# Substitutions in a nanobody against a Dabb family protein

The starting design was a nanobody (VHH) of 122 residues with no well-defined position on its target, a Dabb family protein from Methylothermaceae. All structures and outcomes described here were predicted by computation and judged at the binding interface, not measured.

Target sequence: MKYWLLVSWLFFCGAAMAGDLERPGRVKHVVLIQLKNPEDLGRFMGLSKRLVKLPGVVRYSIGPTVPKEDERKEGFDVGVVVTLENRQALYDYLRHPRHQEIIEAMRPLVARIEVFDFVTH

Starting nanobody sequence: EVQLQASGGGLVQAGGSLRLSCAASGSYFYYYTKAWYRQSPGKERELVAKSAIFSDDYADSVKGRFTISNDAAKNTVDLQMNSLKPEDTAVYYCNAEPGSSYRGGGGGEDVWGQGTQVTVSS

This is the structural model for those sequences.
């Protein structure tokens, strides 16, 4: 009777390496950034990383756009995905005084921003 | 959804100052493009100042005298009006529209606050 509990535990360890759906009810805050000058990437990422510790942030992913063979310049330079606990956490994150501070520091670096929020199921 | 409440209008002498405030309800106000418009009797409503996440714009007639500001913590957008002139006499309206940068749910139509009267006497 107790040995199926061990099997369940080992199965969870194995499943941790495979792709899983995230639990329902979290918010994905997806942000795409085009910089005024590509040379500001490091400064932008440094400012963005200061948002990681804000309340309600479950996960924070940031990085440069995957390189393209295309020479068109209208694309985005940086992608950000913030996972928040729920919709209220997203609201509190956006209103947070430190978030506003960091956005103000980012203003001179950013040419274009796109935002897409969705709830996990 | 977003609901707007404007305040701070009144009577002031030329050269004086007023601060208009627009308080918002709702979770997505941060992403809205916020604006102040004004309308004088017999004239079309005109843009005074506009604030997006990464830019602010002003009508030429108010540049250097008016300042738009956002407070995300208070969920407000304010218009500081200095060096007021009789020509600034109007009903002032705050407006919020879904920002062109926002692609998620909760978008929709523009939201308007009730007007607040500003009267500048000579």
């Amino acid at each position: 009777m107790k040995y199926w509990l061990l099997v369940s535990w080992l199965f969870f360890c194995g499943a941790a390496m495979a792709g899983d759906l995230e639990r329902p009810g979290r918010v994905k805050h997806v942000v795409l950034i085009q910089l005024k000058n590509p040379e500001d990437l490091g400064r932008f990422m440094g400012l963005s990383k200061r948002l990681v510790k804000l309340p309600g942030v479950v996960r924070y992913s940031i990085g440069p756009t995957v390189p393209k063979e295309d020479e068109r310049k209208e694309g985005f330079d940086v992608g950000v995905v913030v996972t928040l606990e729920n919709r209220q956490a997203l609201y509190d994150y956006l209103r947070h005084p430190r978030h506003q501070e960091i956005i103000e520091a980012m203003r001179p670096l950013v040419a274009r921003i796109e935002v897409f929020d969705f709830v996990t199921h | 959804e977003v609901q707007l409440q404007a305040s701070g209008g009144g009577l002031v002498q030329a050269g004086g100052s007023l601060r208009l405030s627009c308080a918002a309800s709702g979770s997505y106000f941060y992403y809205y493009t916020k604006a102040w418009y004004r309308q004088s009797p017999g004239k079309e409503r005109e843009l005074v100042a506009k604030s997006a996440i990464f830019s602010d714009d002003y009508a030429d007639s108010v540049k250097g005298r008016f300042t738009i500001s956002n407070d995300a913590a208070k969920n407000t957008v304010d218009l500081q009006m200095n060096s007021l002139k009789p020509e600034d006499t109007a009903v002032y309206y705050c407006n919020a529209e879904p920002g062109s940068s926002y692609r998620g749910g909760g978008g929709g139509e523009d939201v308007w606050g009730q007007g607040t009267q500003v009267t500048v006497s000579s």

Residues are numbered sequentially along each chain, not by an antibody scheme, and every substitution was in the binder. Each design was built on and compared with the reference, the best design up to that point.

## Design 1: Asp28, Phe51 and Pro104

This design put aspartate in place of Tyr28 in CDR1, phenylalanine in place of Ser51 in CDR2 and proline in place of Gly104 in CDR3. Without a reliable starting pose, the old residues had no assignable contacts. The combination ranked worse. Its placement was also uncertain, leaving no structural explanation.

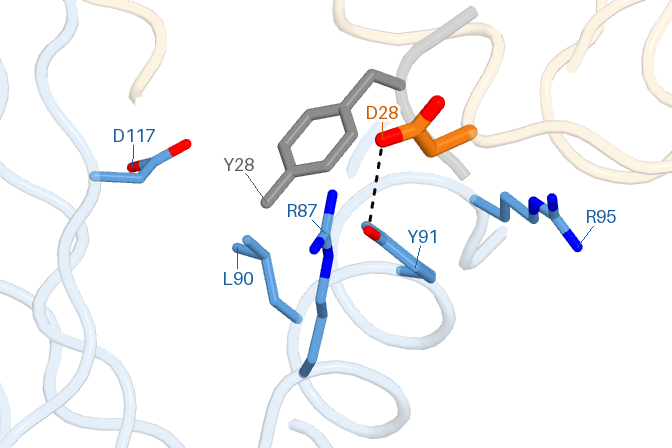
Aspartate in place of Tyr28, with target Arg87, Leu90, Tyr91, Arg95 and Asp117; in close-ups the old side chain is gray, the new one orange and target residues blue. Only one of the repeated predictions is pictured each time, with dashes for its possible hydrogen bonds; only those that persist from model to model count as bonds in the text.

## Design 2: Tyr101

Tyrosine went in place of Ser101, a CDR3 residue with no established partner. Predicted affinity fell. The binder still lacked a dependable pose, so the cost of the larger side chain could not be traced to any contact.

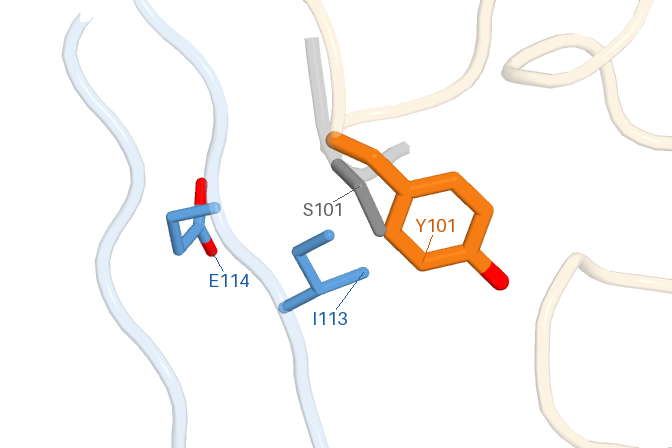
Tyrosine in place of Ser101, with target Ile113 and Glu114.

## Design 3: Ser53 and Trp56

CDR2 received serine in place of Ile53 and tryptophan in place of Asp56, neither of which had known contacts. The pair was predicted to be damaging. A hydrophobic side chain and a negative charge were removed together, but the pose remained unresolved and neither loss could be singled out.

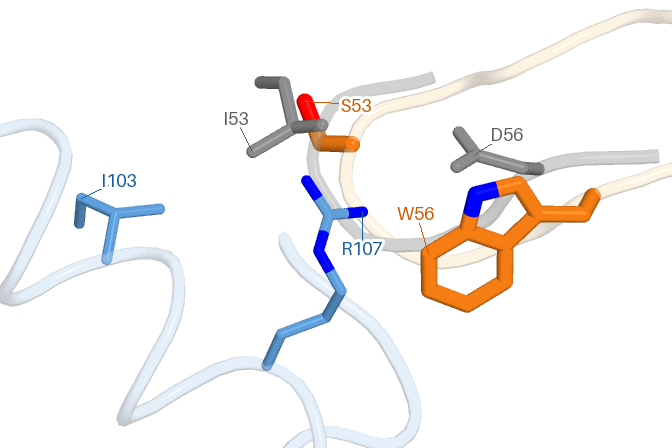
Serine in place of Ile53 and tryptophan in place of Asp56, with target Ile103 and Arg107.

## Design 4: Ala31, Ile54 and Arg104

Each loop changed, with alanine in place of Tyr31, isoleucine in place of Phe54 and arginine in place of Gly104. What the old residues touched was unknown. This design was predicted to bind more weakly. It too failed to settle on the target, and the starting design remained the reference.

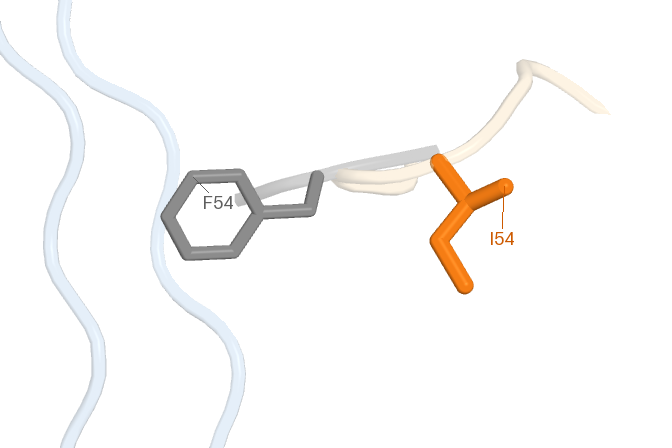
Isoleucine in place of Phe54, with the old binder laid onto the new pose and no target residue near enough to draw.

## Design 5: Phe30

Phenylalanine in place of Tyr30 removed just a hydroxyl group from a CDR1 residue with no defined contacts. The substitution was predicted to be advantageous, and this design became the reference.

The binder now took a well-defined pose, with Phe30 against Leu94 and His99 on the target's helical surface. Burying a hydroxyl without a hydrogen-bond partner is costly, which may be why the plain ring suited this site better.

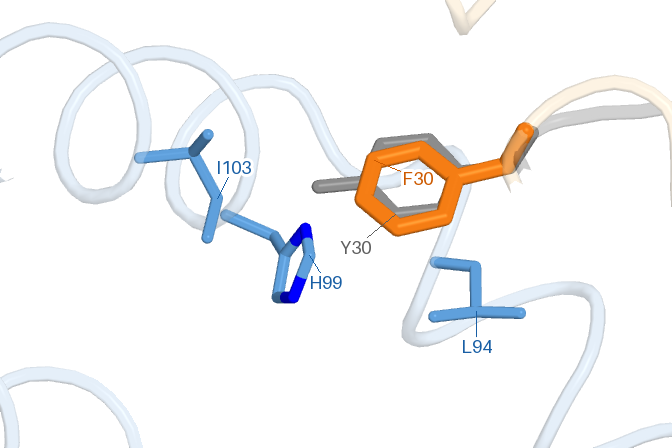
Phenylalanine in place of Tyr30, with target Leu94, His99 and Ile103.

## Design 6: His31 and Glu102

Histidine went in place of Tyr31 and glutamate in place of Tyr102. Tyr31 had hydrogen-bonded to target His29 and Asp117 and packed against these, Leu94 and Val115. Tyr102 had rested on target Val115 and Asp117.

The design ranked far worse, and the defined pose disappeared. Histidine may have been too short to replace Tyr31, and glutamate may have been repelled by target Asp117, but the two effects could not be separated.

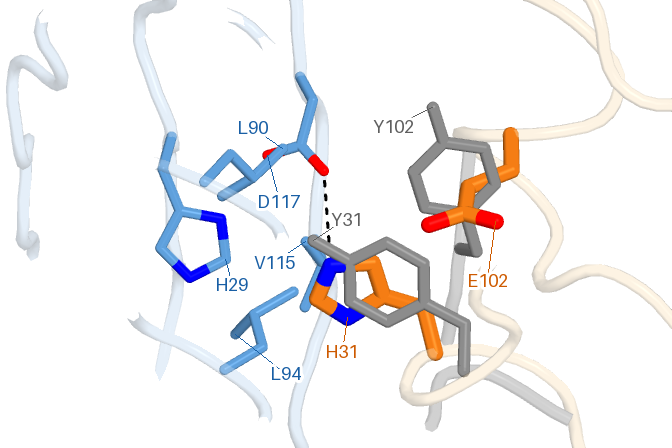
Histidine in place of Tyr31 and glutamate in place of Tyr102, with target His29, Leu90, Leu94, Val115 and Asp117.

## Design 7: Pro28

Proline was tried in place of Tyr28, which had only grazed target Arg87, Leu90 and Asp117. Predicted affinity rose, and Pro28 joined Phe30 in the reference.

The proline packed against target Tyr91 and Leu94, while binder framework residues Ala73 and Asn75 reached target Pro97 and Arg95, respectively. Binder Ser27 lost contact with target Tyr91, and binder Tyr31 with target His29. The compact, rigid ring probably let CDR1 sit closer to the helix, outweighing those losses.

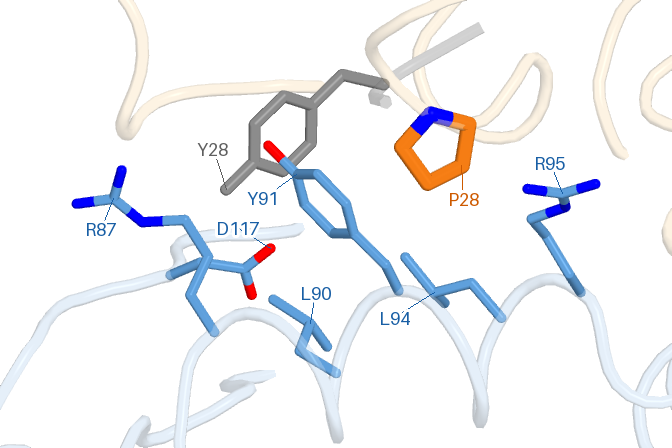
Proline in place of Tyr28, with target Arg87, Leu90, Tyr91, Leu94, Arg95 and Asp117.

## Design 8: Thr56

Threonine went in place of Asp56, which had formed a salt bridge with target Arg107. The design was predicted to bind more weakly. Threonine made only marginal contact with the arginine, and losing the charge pair was the likely cause.

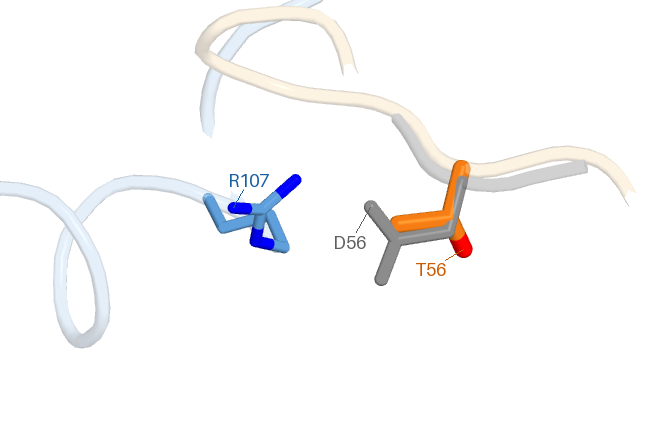
Threonine in place of Asp56, with target Arg107.

## Design 9: Tyr30 and Gly103

This design had tyrosine in place of Phe30 and glycine in place of Arg103. Phe30 had touched target Leu94 and His99. Binder Arg103 had packed against target Glu114 and Phe116, formed a salt bridge with Glu114 and made a backbone-to-backbone hydrogen bond with Val115.

Predicted affinity fell sharply, and no reliable pose remained. The returning hydroxyl could have been enough, given design 5, so the cost of losing the arginine stayed uncertain.

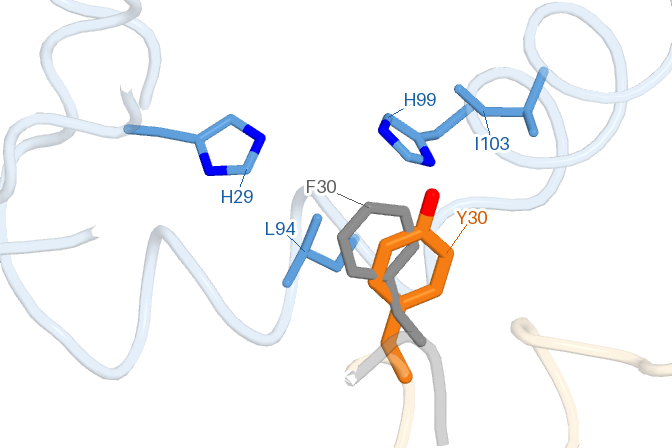
Tyrosine in place of Phe30, with target His29, Leu94, His99 and Ile103.

## Design 10: Trp31, Leu54 and Tyr56

The substitutions were tryptophan in place of Tyr31, leucine in place of Phe54 and tyrosine in place of Asp56. Tyr31 had touched target Leu94 and hydrogen-bonded to Asp117. Phe54 had lain against target Ile103, Met106, Arg107, Val110 and Ile113, with a backbone hydrogen bond to Arg107, the salt-bridge partner of binder Asp56.

Together they were predicted to be highly damaging. Trp31 packed against target His29, Leu94 and Val115 but lost the bond to Asp117. Leu54 kept only target Val110 and Ile113, and Tyr56 leaned on Arg107 without pairing its charge. A new backbone hydrogen bond from binder Ala52 to that arginine apparently could not make up for the thinner packing and lost polar contacts.

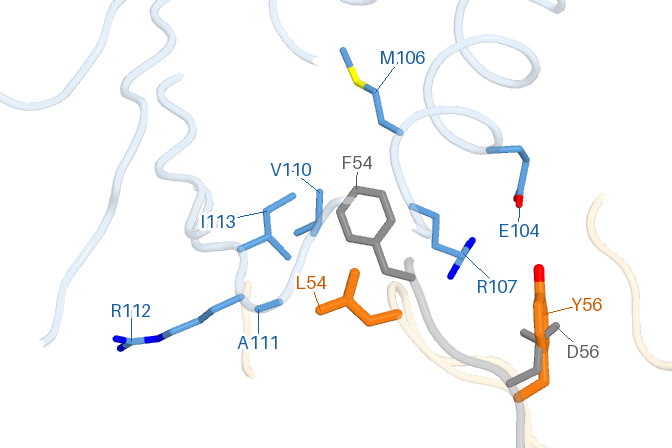
Leucine in place of Phe54 and tyrosine in place of Asp56, with target Glu104, Met106, Arg107, Val110, Ala111, Arg112 and Ile113.

## Design 11: Val28

Valine was put in place of Pro28, which had packed against target Tyr91 and Leu94. This design ranked worse.

Valine retained only Tyr91, and the framework contacts with target Pro97 and Arg95 vanished. Binder Tyr31 shifted its packing from target Asp117 to Val115. As valine is similarly small and nonpolar, proline's ring shape or backbone constraint probably mattered.

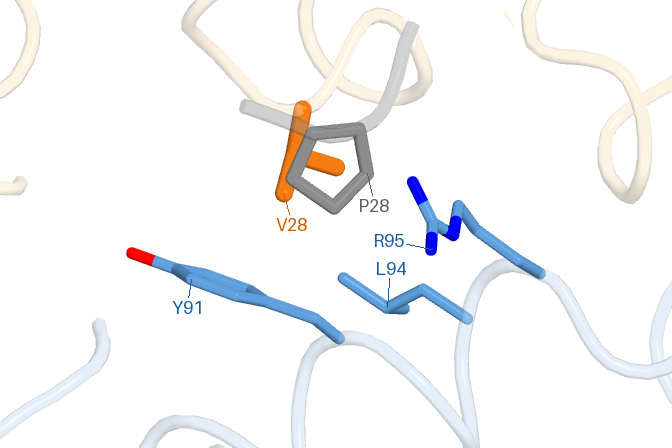
Valine in place of Pro28, with target Tyr91, Leu94 and Arg95.

## Design 12: Ser99 and Gly109

CDR3 took serine in place of Gly99 and glycine in place of Glu109, neither of which had consistently touched the target. The design was predicted to bind more tightly, and both substitutions entered the reference.

The new residues made no lasting contact either, but binder Pro28 gained target Arg95 and binder Phe30 gained target His29. An indirect effect through loop shape was plausible, though neither substitution could be credited alone.

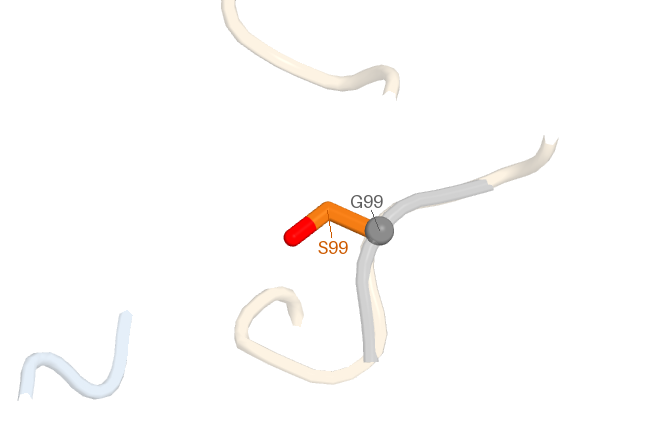
Serine in place of Gly99, with no target residue near enough to draw.

## Design 13: Glu52

Glutamate went in place of Ala52 in CDR2, whose backbone had hydrogen-bonded to target Arg107. The substitution was predicted to be tolerated, ranking about level with the reference, and was not kept. Glu52 only brushed the arginine, with neither that hydrogen bond nor a salt bridge.

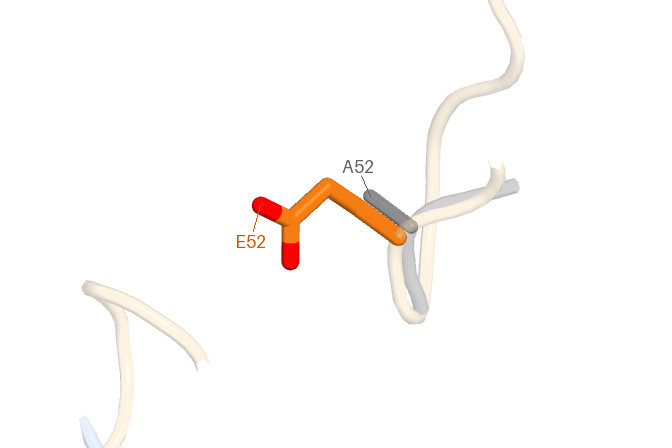
Glutamate in place of Ala52, with no target residue close enough to show.

## Design 14: Leu30 and Asn53

Leucine went in place of Phe30 and asparagine in place of Ile53. Phe30 had been nestled among target His29, Leu94, His99 and Val115, and Ile53 had touched target Ile113.

The design was predicted to bind far more weakly and had no dependable pose. Leucine may have underfilled the ring's site, and polar asparagine may have suited target Ile113 poorly. Either or both could have been responsible.

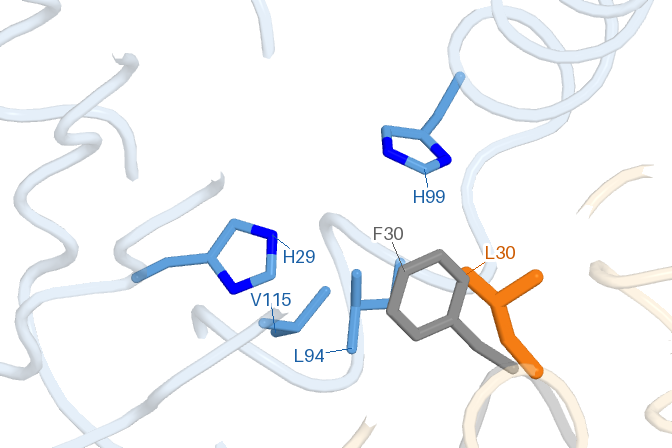
Leucine in place of Phe30, with target His29, Leu94, His99 and Val115.

## Design 15: Glu52, Leu107 and Glu110

This design combined glutamate in place of Ala52 with two CDR3 substitutions, leucine in place of Gly107 and glutamate in place of Asp110. Ala52 had made its backbone hydrogen bond to target Arg107, while the other two had no persistent contacts.

Predicted affinity rose, and all three entered the reference. Glu52 again only skimmed the arginine, and binder Leu107 and Glu110 had no steady partners, so contacts did not explain the gain. Since Glu52 alone had been neutral, the CDR3 changes probably contributed, perhaps in concert with it.

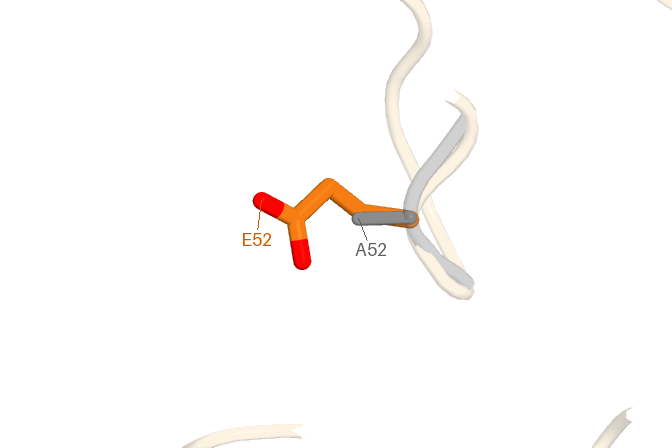
Glutamate in place of Ala52, with no target residue within drawing range.

## What the predictions favored for this target

Design 15 was the best overall, ranking far better than the start and having a confidently predicted interface. It carried Pro28, Phe30, Glu52, Ser99, Leu107, Gly109 and Glu110.

Final nanobody sequence: EVQLQASGGGLVQAGGSLRLSCAASGSPFFYYTKAWYRQSPGKERELVAKSEIFSDDYADSVKGRFTISNDAAKNTVDLQMNSLKPEDTAVYYCNAEPSSSYRGGGLGGEVWGQGTQVTVSS

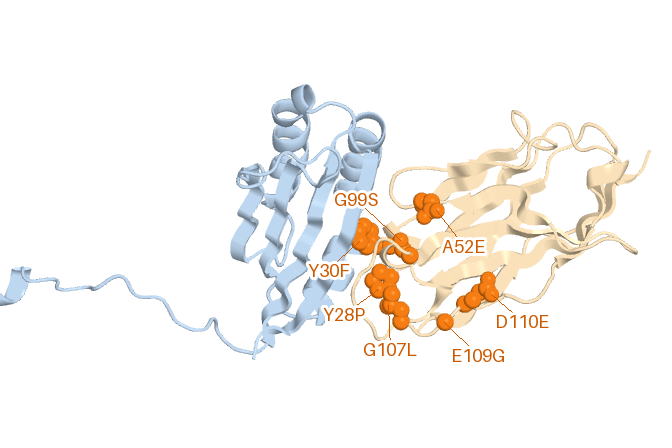
The final complex, with the target pale blue, the binder pale orange and side chains that differ from the start as orange spheres.

The predictions favored a binder spanning the target's helices and neighboring strands. Single substitutions gave the firmest evidence, supporting phenylalanine at binder position 30 against target His29, Leu94, His99 and Val115, proline at 28 against target Tyr91 and Leu94, and aspartate at 56 opposite target Arg107.

Other interface residues changed only in combinations, so their individual importance was less certain. Binder Tyr31 offered a hydrogen bond to target Asp117, while Ile53 and Phe54 covered the hydrophobic patch around target Ile113. In CDR3, Tyr102 lay along target Val115 to Asp117, and Arg103 supplied a positive charge for target Glu114.

Binder Ser101 and Arg103 also made backbone hydrogen bonds with target Val115, and Ser101 bonded to the backbone of target Ile113. Framework residues Asn70, Ala72, Ala73 and Asn75 completed the interface around target Arg95 and Gln100.

The predictions argued against tyrosine at binder positions 30 and 101, tyrosine or valine at 28, losing the negative charge at 56, and replacing several contacting aromatic residues at once. They favored keeping that core and varying the CDR3 positions that lacked steady target contact.